Biochemist: The target is a DsbA family protein from an unclassified Streptomyces.

Target sequence: MSDSSTAPASPVVVEAWFDLQCPDCLRALGDVRALREKYGDRLDVQLRHFPLAKHKHAYAAAQAAEEAFAQGSGWPYAEALLARTAELGKRGEQLLLEVATELGLDAEEFDTALIDGRHLLTVDADEAEGKAVKVTGTPTYVVDGERLDGGQSQDGLRARIEEIADRLLRG

Starting minibinder: SGKEFREFLFLVVERTLFGFLDDDQKATIEVTEDYLKVRFNSGRVFRYDFSKEDLELIKSEEGFREVIRMANEGLRAEIERMNQ

Co-folded model of the target and the binder:
Amino acid sequence: MSDSSTAPASPVVVEAWFDLQCPDCLRALGDVRALREKYGDRLDVQLRHFPLAKHKHAYAAAQAAEEAFAQGSGWPYAEALLARTAELGKRGEQLLLEVATELGLDAEEFDTALIDGRHLLTVDADEAEGKAVKVTGTPTYVVDGERLDGGQSQDGLRARIEEIADRLLRG
Amino acid sequence: SGKEFREFLFLVVERTLFGFLDDDQKATIEVTEDYLKVRFNSGRVFRYDFSKEDLELIKSEEGFREVIRMANEGLRAEIERMNQ
Repeated sequence: MSDSSTAPASPVVVEAWFDLQCPDCLRALGDVRALREKYGDRLDVQLRHFPLAKHKHAYAAAQAAEEAFAQGSGWPYAEALLARTAELGKRGEQLLLEVATELGLDAEEFDTALIDGRHLLTVDADEAEGKAVKVTGTPTYVVDGERLDGGQSQDGLRARIEEIADRLLRG
Repeated sequence: SGKEFREFLFLVVERTLFGFLDDDQKATIEVTEDYLKVRFNSGRVFRYDFSKEDLELIKSEEGFREVIRMANEGLRAEIERMNQ
């Protein structure tokens, strides 16, 4: 039986459309953490991949993050890359494997995952869906069908997400 | 199917080449029933011939990925030699 509060059967989903080589997505991590702290299990921030063509290693970073999710450390991996976007731009796969090792992940399996295509369809599907829902830059959030574009300014986006989440959790 | 394998291999190679190539490098990709071939603007050519064992492997999902891994490992090694 649930707690005294009436929680929904499933959490409010916040899609975070990120490019893992994008410095603006690093700033967004503060909001992601705050949302998790406030809502706990009632809100689920999901990483959605939108690797921008101008970022040479963003596509590989998206595949790497999917492998990190498969090994149970997806968000820690994504956050580690976002803290080092300039380094990612210069080092590419070397950094992707180094971060996996630093987090204690299976580096051999990680290296295989970068070249055998196992995550390619997931990343491509995310990119196609992002374009279909008019994501044009990162970070972009989608919650309850509302697209919140953080490409020019991230001010007020967390507050808007909280307004939507509070409404959905009341209903 | 063999056609699905060739199409998927083309996509994986294309995505891999984008990440491996220096900004001034370009390449073309050809996938046939017999081989993968990648021609670089330097004039170098990488070629992976599909063995009988490879063609048997692509009939399962695990073997499908293993052949892709082997071909791309070879391609990555060739690019590394080019850039030394």

Structural biologist: All structures and binding effects here are computed rather than measured, and reflect how a structure prediction model rates the interface.

Biochemist: The first round mutates the binder with p.Val12Leu + p.Glu73Leu. What happens?

Structural biologist: Val12, in helix 1, contacts target Gly117 and Leu120; Glu73, in helix 3, contacts target Ile115. Predicted affinity rises, making this the best design so far, and both mutations stay. Leu12 meets Leu120 and Leu73 meets Ile115. Leucine plausibly suits these hydrophobic partners, though neither mutation can take sole credit.

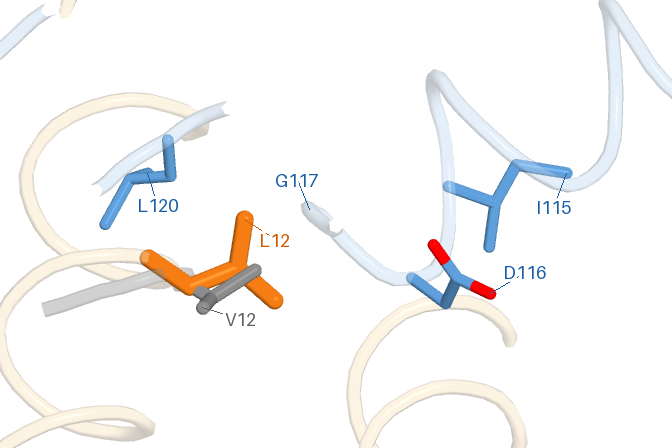
Binder p.Val12Leu near target Ile115, Gly117 and Leu120, with the old side chain gray, the new orange and target residues blue. Each close-up shows one of several predicted models, with close polar atoms joined by dashes; the description keeps to bonds found in a majority of the models.

Biochemist: What about p.Leu12Val + p.Phe18Glu + p.Phe20Leu?

Structural biologist: These helix 1 residues contact target Leu120, Lys56 and Glu93, respectively. Predicted affinity holds level, so nothing is kept. Val12 still reaches Leu120, while Glu18 and Leu20 only graze their partners, suggesting that both rings are dispensable.

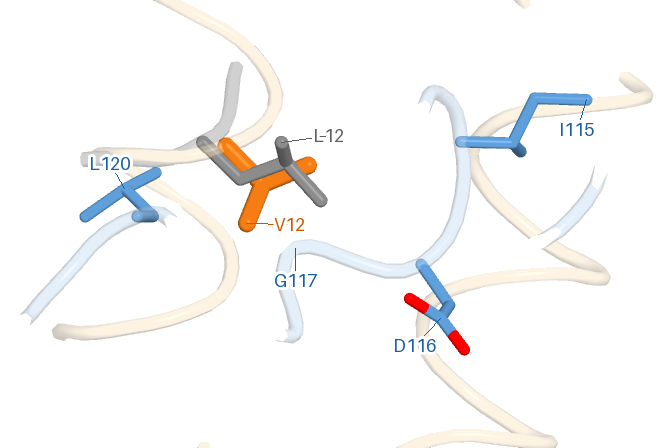
Binder p.Leu12Val near target Gly117 and Leu120.

Biochemist: And p.Phe8Met + p.Leu11Met + p.Phe18His?

Structural biologist: In helix 1, Phe8 covers target Gly117, Leu120 and Leu121, Leu11 meets Leu120, and Phe18 meets Lys56. This is a poorer predicted binder than the best design so far. Met11 keeps Leu120 and His18 hydrogen-bonds to target Ala53's backbone, but Met8 retains only Leu121. Flexible methionine may fit this patch less well than a flat ring.

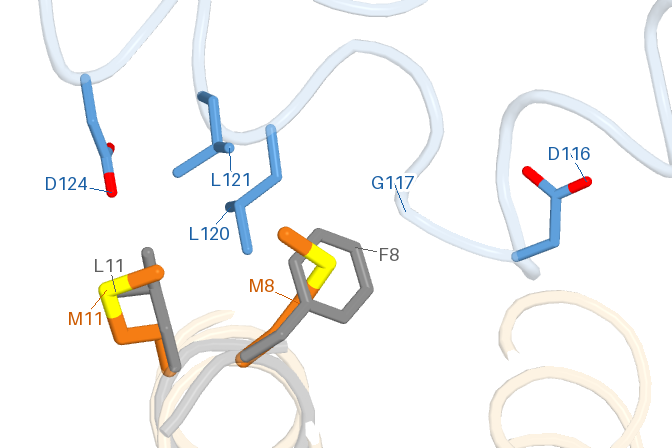
Binder p.Phe8Met + p.Leu11Met near target Gly117, Leu120 and Leu121.

Biochemist: How does p.Arg6Leu + p.Asp23Pro + p.Val31Ile fare?

Structural biologist: They sit in helix 1, a loop and a strand, without stable target contacts. The score is essentially unchanged, and they are dropped. The replacements make no stable contacts either. Binder Arg15 loses its salt bridge to target Asp124, apparently at little cost.

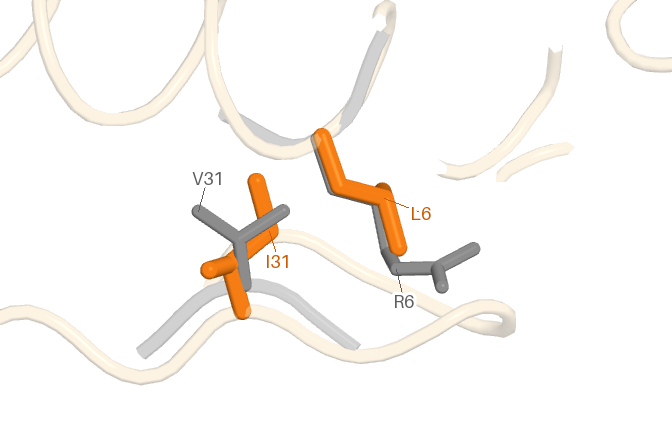
Binder p.Arg6Leu + p.Val31Ile, with no target residue near enough to draw.

Biochemist: What does p.Phe18Glu + p.Arg76Asn do?

Structural biologist: Phe18 rests on target Lys56; Arg76, in helix 3, forms a salt bridge with target Glu93 and leans on Ile115. The pair is predicted to weaken binding. Glu18 and Asn76 scarcely reach the target. Since Glu18 was tolerated earlier, I suspect the loss of arginine's charge and length.

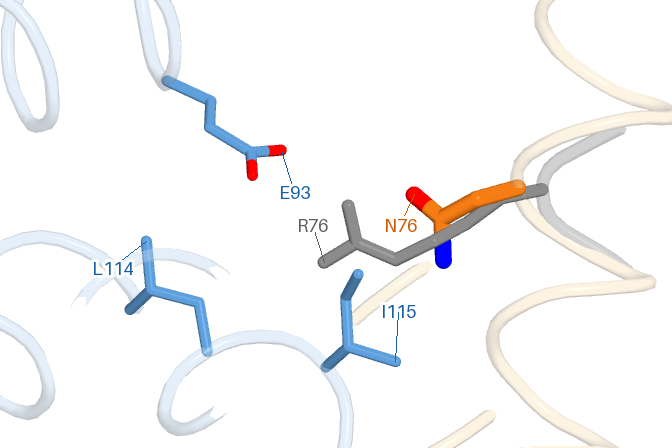
Binder p.Arg76Asn near target Glu93 and Ile115.

Biochemist: And p.Phe8Tyr + p.Phe18Tyr?

Structural biologist: Phe8 lies on the target's Gly117, Leu120 and Leu121 patch, and Phe18 on its Lys56. Predicted affinity falls. Tyr8 gains hydrogen bonds to the target backbone at Asp116 and Gly117, and Tyr18 at Ala53. The contacts don't explain the drop, though hydroxyls pay a price for leaving water.

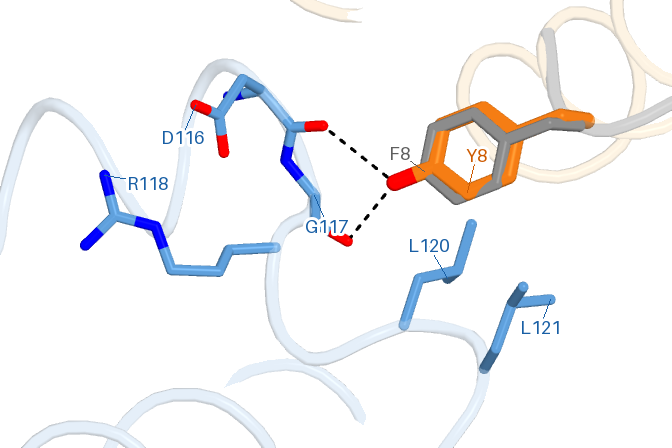
Binder p.Phe8Tyr near target Asp116, Gly117, Leu120 and Leu121.

Biochemist: How about p.Leu11Phe + p.Arg15Tyr + p.Asp22Leu?

Structural biologist: Leu11 touches target Leu120. Arg15, also in helix 1, lies against target Tyr59 and Leu120 and pairs with Asp124 and Glu127. Loop residue Asp22 brushes target Lys56. The result is far inferior by the score. The model cannot place the binder reliably, so crowding or lost charge pairing is only a guess.

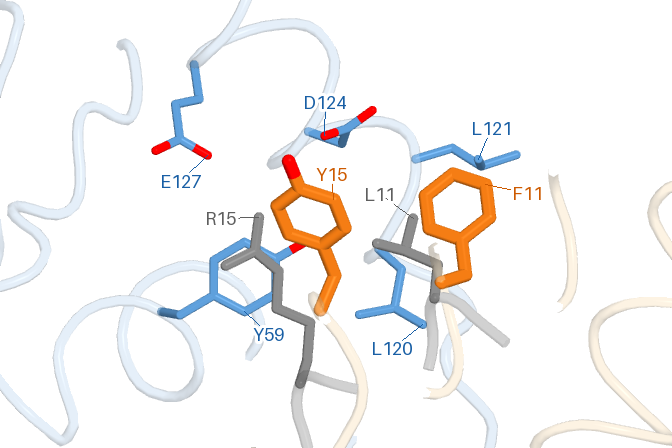
Binder p.Arg15Tyr + p.Leu11Phe near target Tyr59, Leu120, Asp124 and Glu127.

Biochemist: What comes of p.Leu12Lys + p.Gly19Thr + p.Phe20Ser?

Structural biologist: Leu12 contacts target Leu120, Gly19 skims target Lys56 and His57, and Phe20 meets Glu93. These mutations are expected to reduce affinity sharply. Lys12 hydrogen-bonds to target Leu114's backbone but brings charge against hydrophobic Ile115 and Leu120, a possible penalty. Thr19 stays marginal and Ser20 loses contact. Binder Asn72 also loses its hydrogen bond to target Ile115's backbone, and Arg76 trades target Glu93 for Asp111.

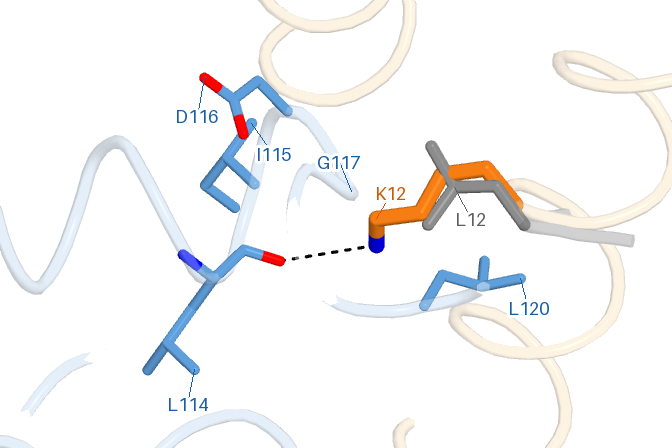
Binder p.Leu12Lys near target Leu114, Ile115 and Leu120.

Biochemist: And p.Phe8Met + p.Arg65Lys?

Structural biologist: Phe8 covers the target's leucine patch, while Arg65, in helix 3, grazes target Asp116, Gly117 and Arg118. Predicted affinity falls steeply. Met8 keeps the ring's partners this time, though perhaps not its fit. Lys65 presses against Asp116 and Arg118, and may be repelled by the latter.

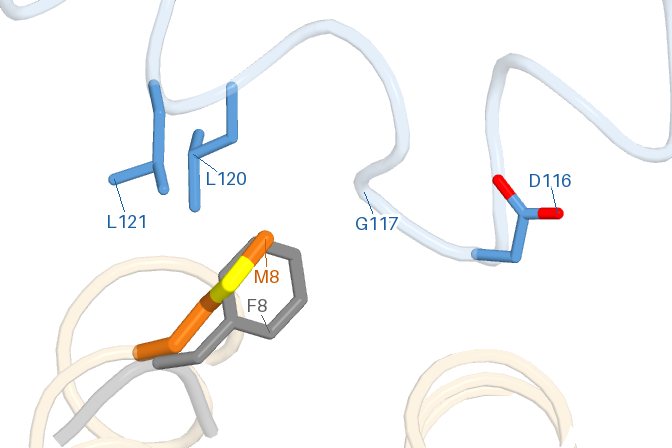
Binder p.Phe8Met near target Gly117, Leu120 and Leu121.

Biochemist: What about p.Leu11Asp + p.Phe18Tyr?

Structural biologist: Leu11 sits against target Leu120, and Phe18 against Lys56. This makes a poorer predicted binder. Asp11 still touches Leu120 but puts negative charge near target Asp124, probably a poor match for both. Tyr18 again bonds to target Ala53's backbone and may share the blame.

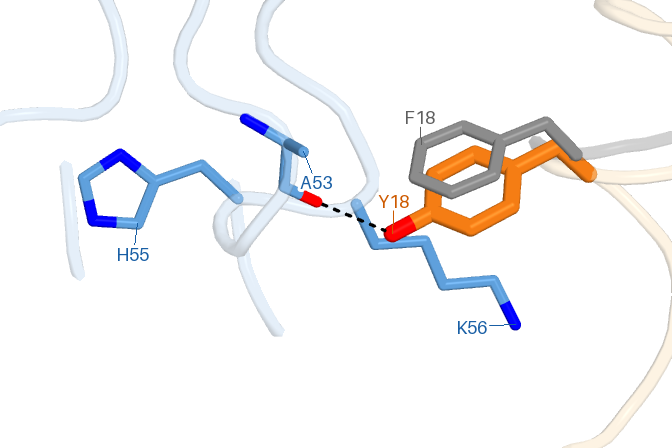
Binder p.Phe18Tyr near target Ala53 and Lys56.

Biochemist: How does p.Phe8Asn + p.Phe18Trp + p.Leu21Val do?

Structural biologist: Phe8 spans the target's leucine patch, Phe18 touches target Lys56, and loop residue Leu21 hydrogen-bonds to that lysine through its backbone. The combination is predicted to weaken binding greatly. Asn8 keeps only target Leu121, Trp18 shifts to Ala53, and Val21 loses the hydrogen bond. Lost hydrophobic cover and a loosened loop could both contribute.

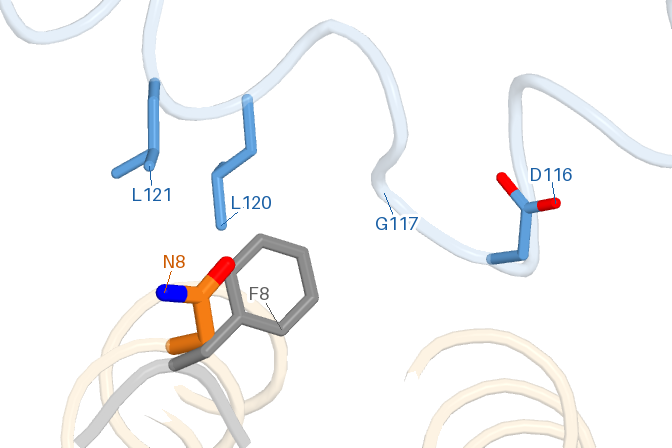
Binder p.Phe8Asn near target Gly117, Leu120 and Leu121.

Biochemist: And p.Leu21Asn + p.Ile68Gln?

Structural biologist: Leu21 makes that bond to target Lys56, and Ile68, in helix 3, rests on target Asp116. This design is much inferior by the score. Asn21 loses contact and Gln68 hardly reaches Asp116. Leucine's side chain may hold the loop in position for its backbone bond.

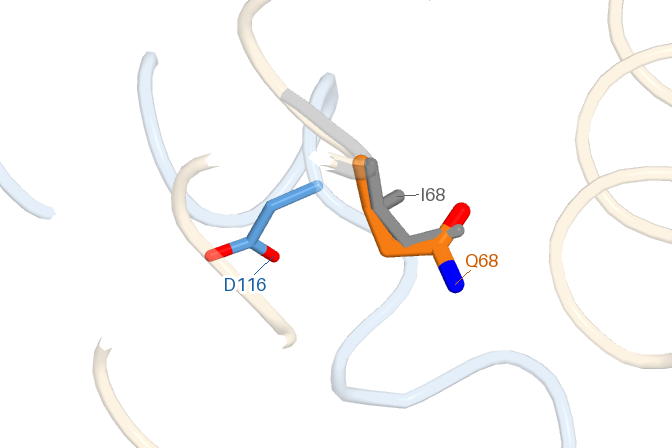
Binder p.Ile68Gln near target Asp116.

Biochemist: What happens with p.Phe18Met + p.Arg65Pro?

Structural biologist: Phe18 contacts target Lys56, and Arg65 skims the target around Asp116. Predicted affinity barely moves, so neither is adopted. Met18 moves onto target Tyr59 and Pro65 only brushes Asp116. Neither original side chain seems essential.

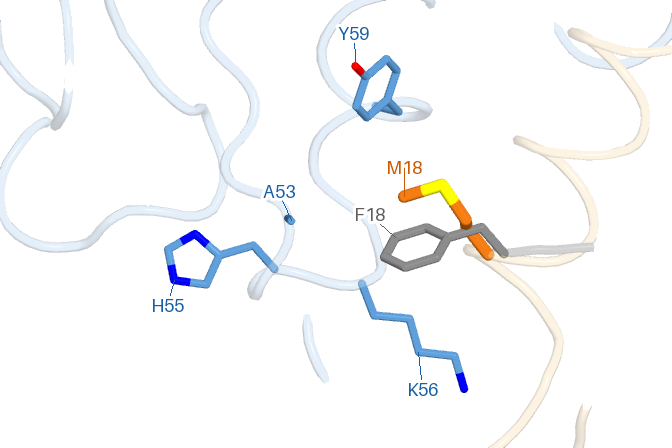
Binder p.Phe18Met near target Lys56 and Tyr59.

Biochemist: And p.Arg15Tyr + p.Phe20Tyr + p.Asp22Glu?

Structural biologist: Arg15 pairs with target Asp124 and Glu127, Phe20 meets Glu93, and Asp22 grazes Lys56. The set is expected to reduce affinity. Tyr15 keeps target Tyr59 and Leu120 and hydrogen-bonds to Asp124, Tyr20 bonds to Glu93, and Glu22 remains marginal. A neutral hydroxyl probably cannot replace arginine's charge beside these acids.

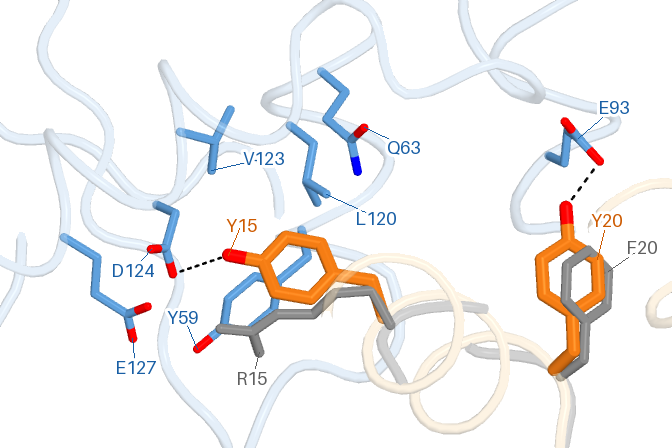
Binder p.Arg15Tyr + p.Phe20Tyr near target Tyr59, Glu93, Asp124 and Glu127.

Biochemist: How about p.Leu12Val + p.Gly19Gln + p.Ile68Arg?

Structural biologist: Leu12 touches target Leu120, Gly19 skims Lys56 and His57, and Ile68 meets Asp116. The score is about even, and the best design so far stands. Val12 keeps Leu120, Gln19 hydrogen-bonds to target Glu93, and Arg68 to Asp116's backbone. Lost packing by binder Phe8 and Phe20 may offset those bonds.

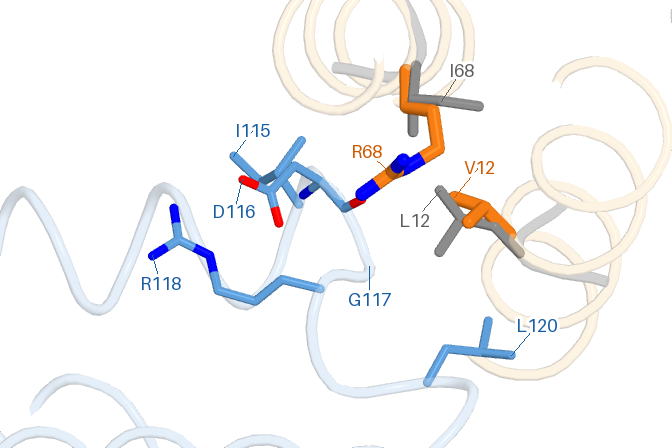
Binder p.Leu12Val + p.Ile68Arg near target Asp116 and Leu120.

Biochemist: What of p.Leu12Met + p.Arg65Met + p.Arg69Gln?

Structural biologist: Leu12 contacts target Leu120, Arg65 lightly touches the Asp116 region, and Arg69, in helix 3, lies on target Ile115 and Asp116. This is a far poorer predicted binder. Met65 remains peripheral and Gln69 loses Ile115. Met12 extends to target Ile115 and Gly117, as Lys12 did, so a long side chain may crowd this spot.

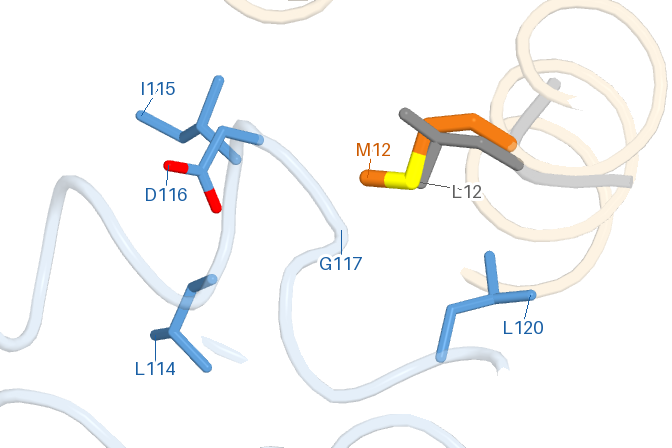
Binder p.Leu12Met near target Ile115, Gly117 and Leu120.

Biochemist: And p.Phe18Gln + p.Phe20Leu + p.Asn83Gln?

Structural biologist: Phe18 meets target Lys56 and Phe20 meets Glu93; Asn83, in helix 3, has no stable target contact. The mutations are expected to enhance affinity and are all kept. Gln18 and Leu20 only graze the target, Gln83 stays clear, and Arg15 loses its bridge to target Asp124. The contacts don't explain the gain, though removing rings beside charged residues might help.

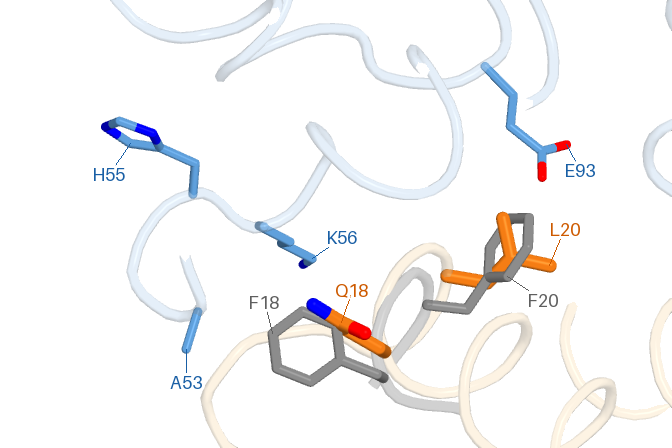
Binder p.Phe18Gln + p.Phe20Leu near target Ala53, His55, Lys56 and Glu93.

Biochemist: Which design is best overall?

Structural biologist: That one, carrying p.Val12Leu + p.Phe18Gln + p.Phe20Leu + p.Glu73Leu + p.Asn83Gln. It is far superior to the start by the score, with a confidently predicted interface.

Final sequence: SGKEFREFLFLLVERTLQGLLDDDQKATIEVTEDYLKVRFNSGRVFRYDFSKEDLELIKSEEGFREVIRMANLGLRAEIERMQQ

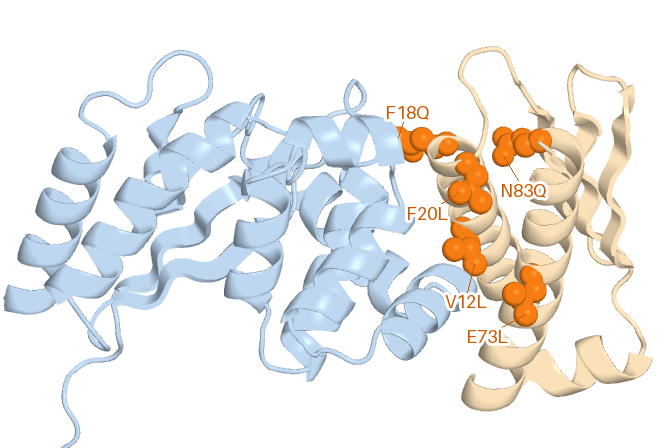
The final complex, with the target pale blue, the binder pale orange and side chains that differ from the start as orange spheres.

Biochemist: So what does this target want from a binder?

Structural biologist: The predictions favor hydrophobic cover over target Gly117, Leu120 and Leu121, from binder Phe8, Leu11 and a leucine or valine at 12, plus Leu73 against target Ile115. They favor Arg15 and Arg76 opposite target Glu127 and Glu93, and retaining the hydrogen bonds from Leu21 to target Lys56 and from Asn72 to target Ile115's backbone. Binder positions 18 and 20 need no rings.

Although the mutations came in groups, the predictions argue against replacing Phe8, Arg15, Leu21 or Arg76, placing an acid at 11, or putting long side chains at 12. Extra hydrogen bonds alone do not reliably raise predicted affinity.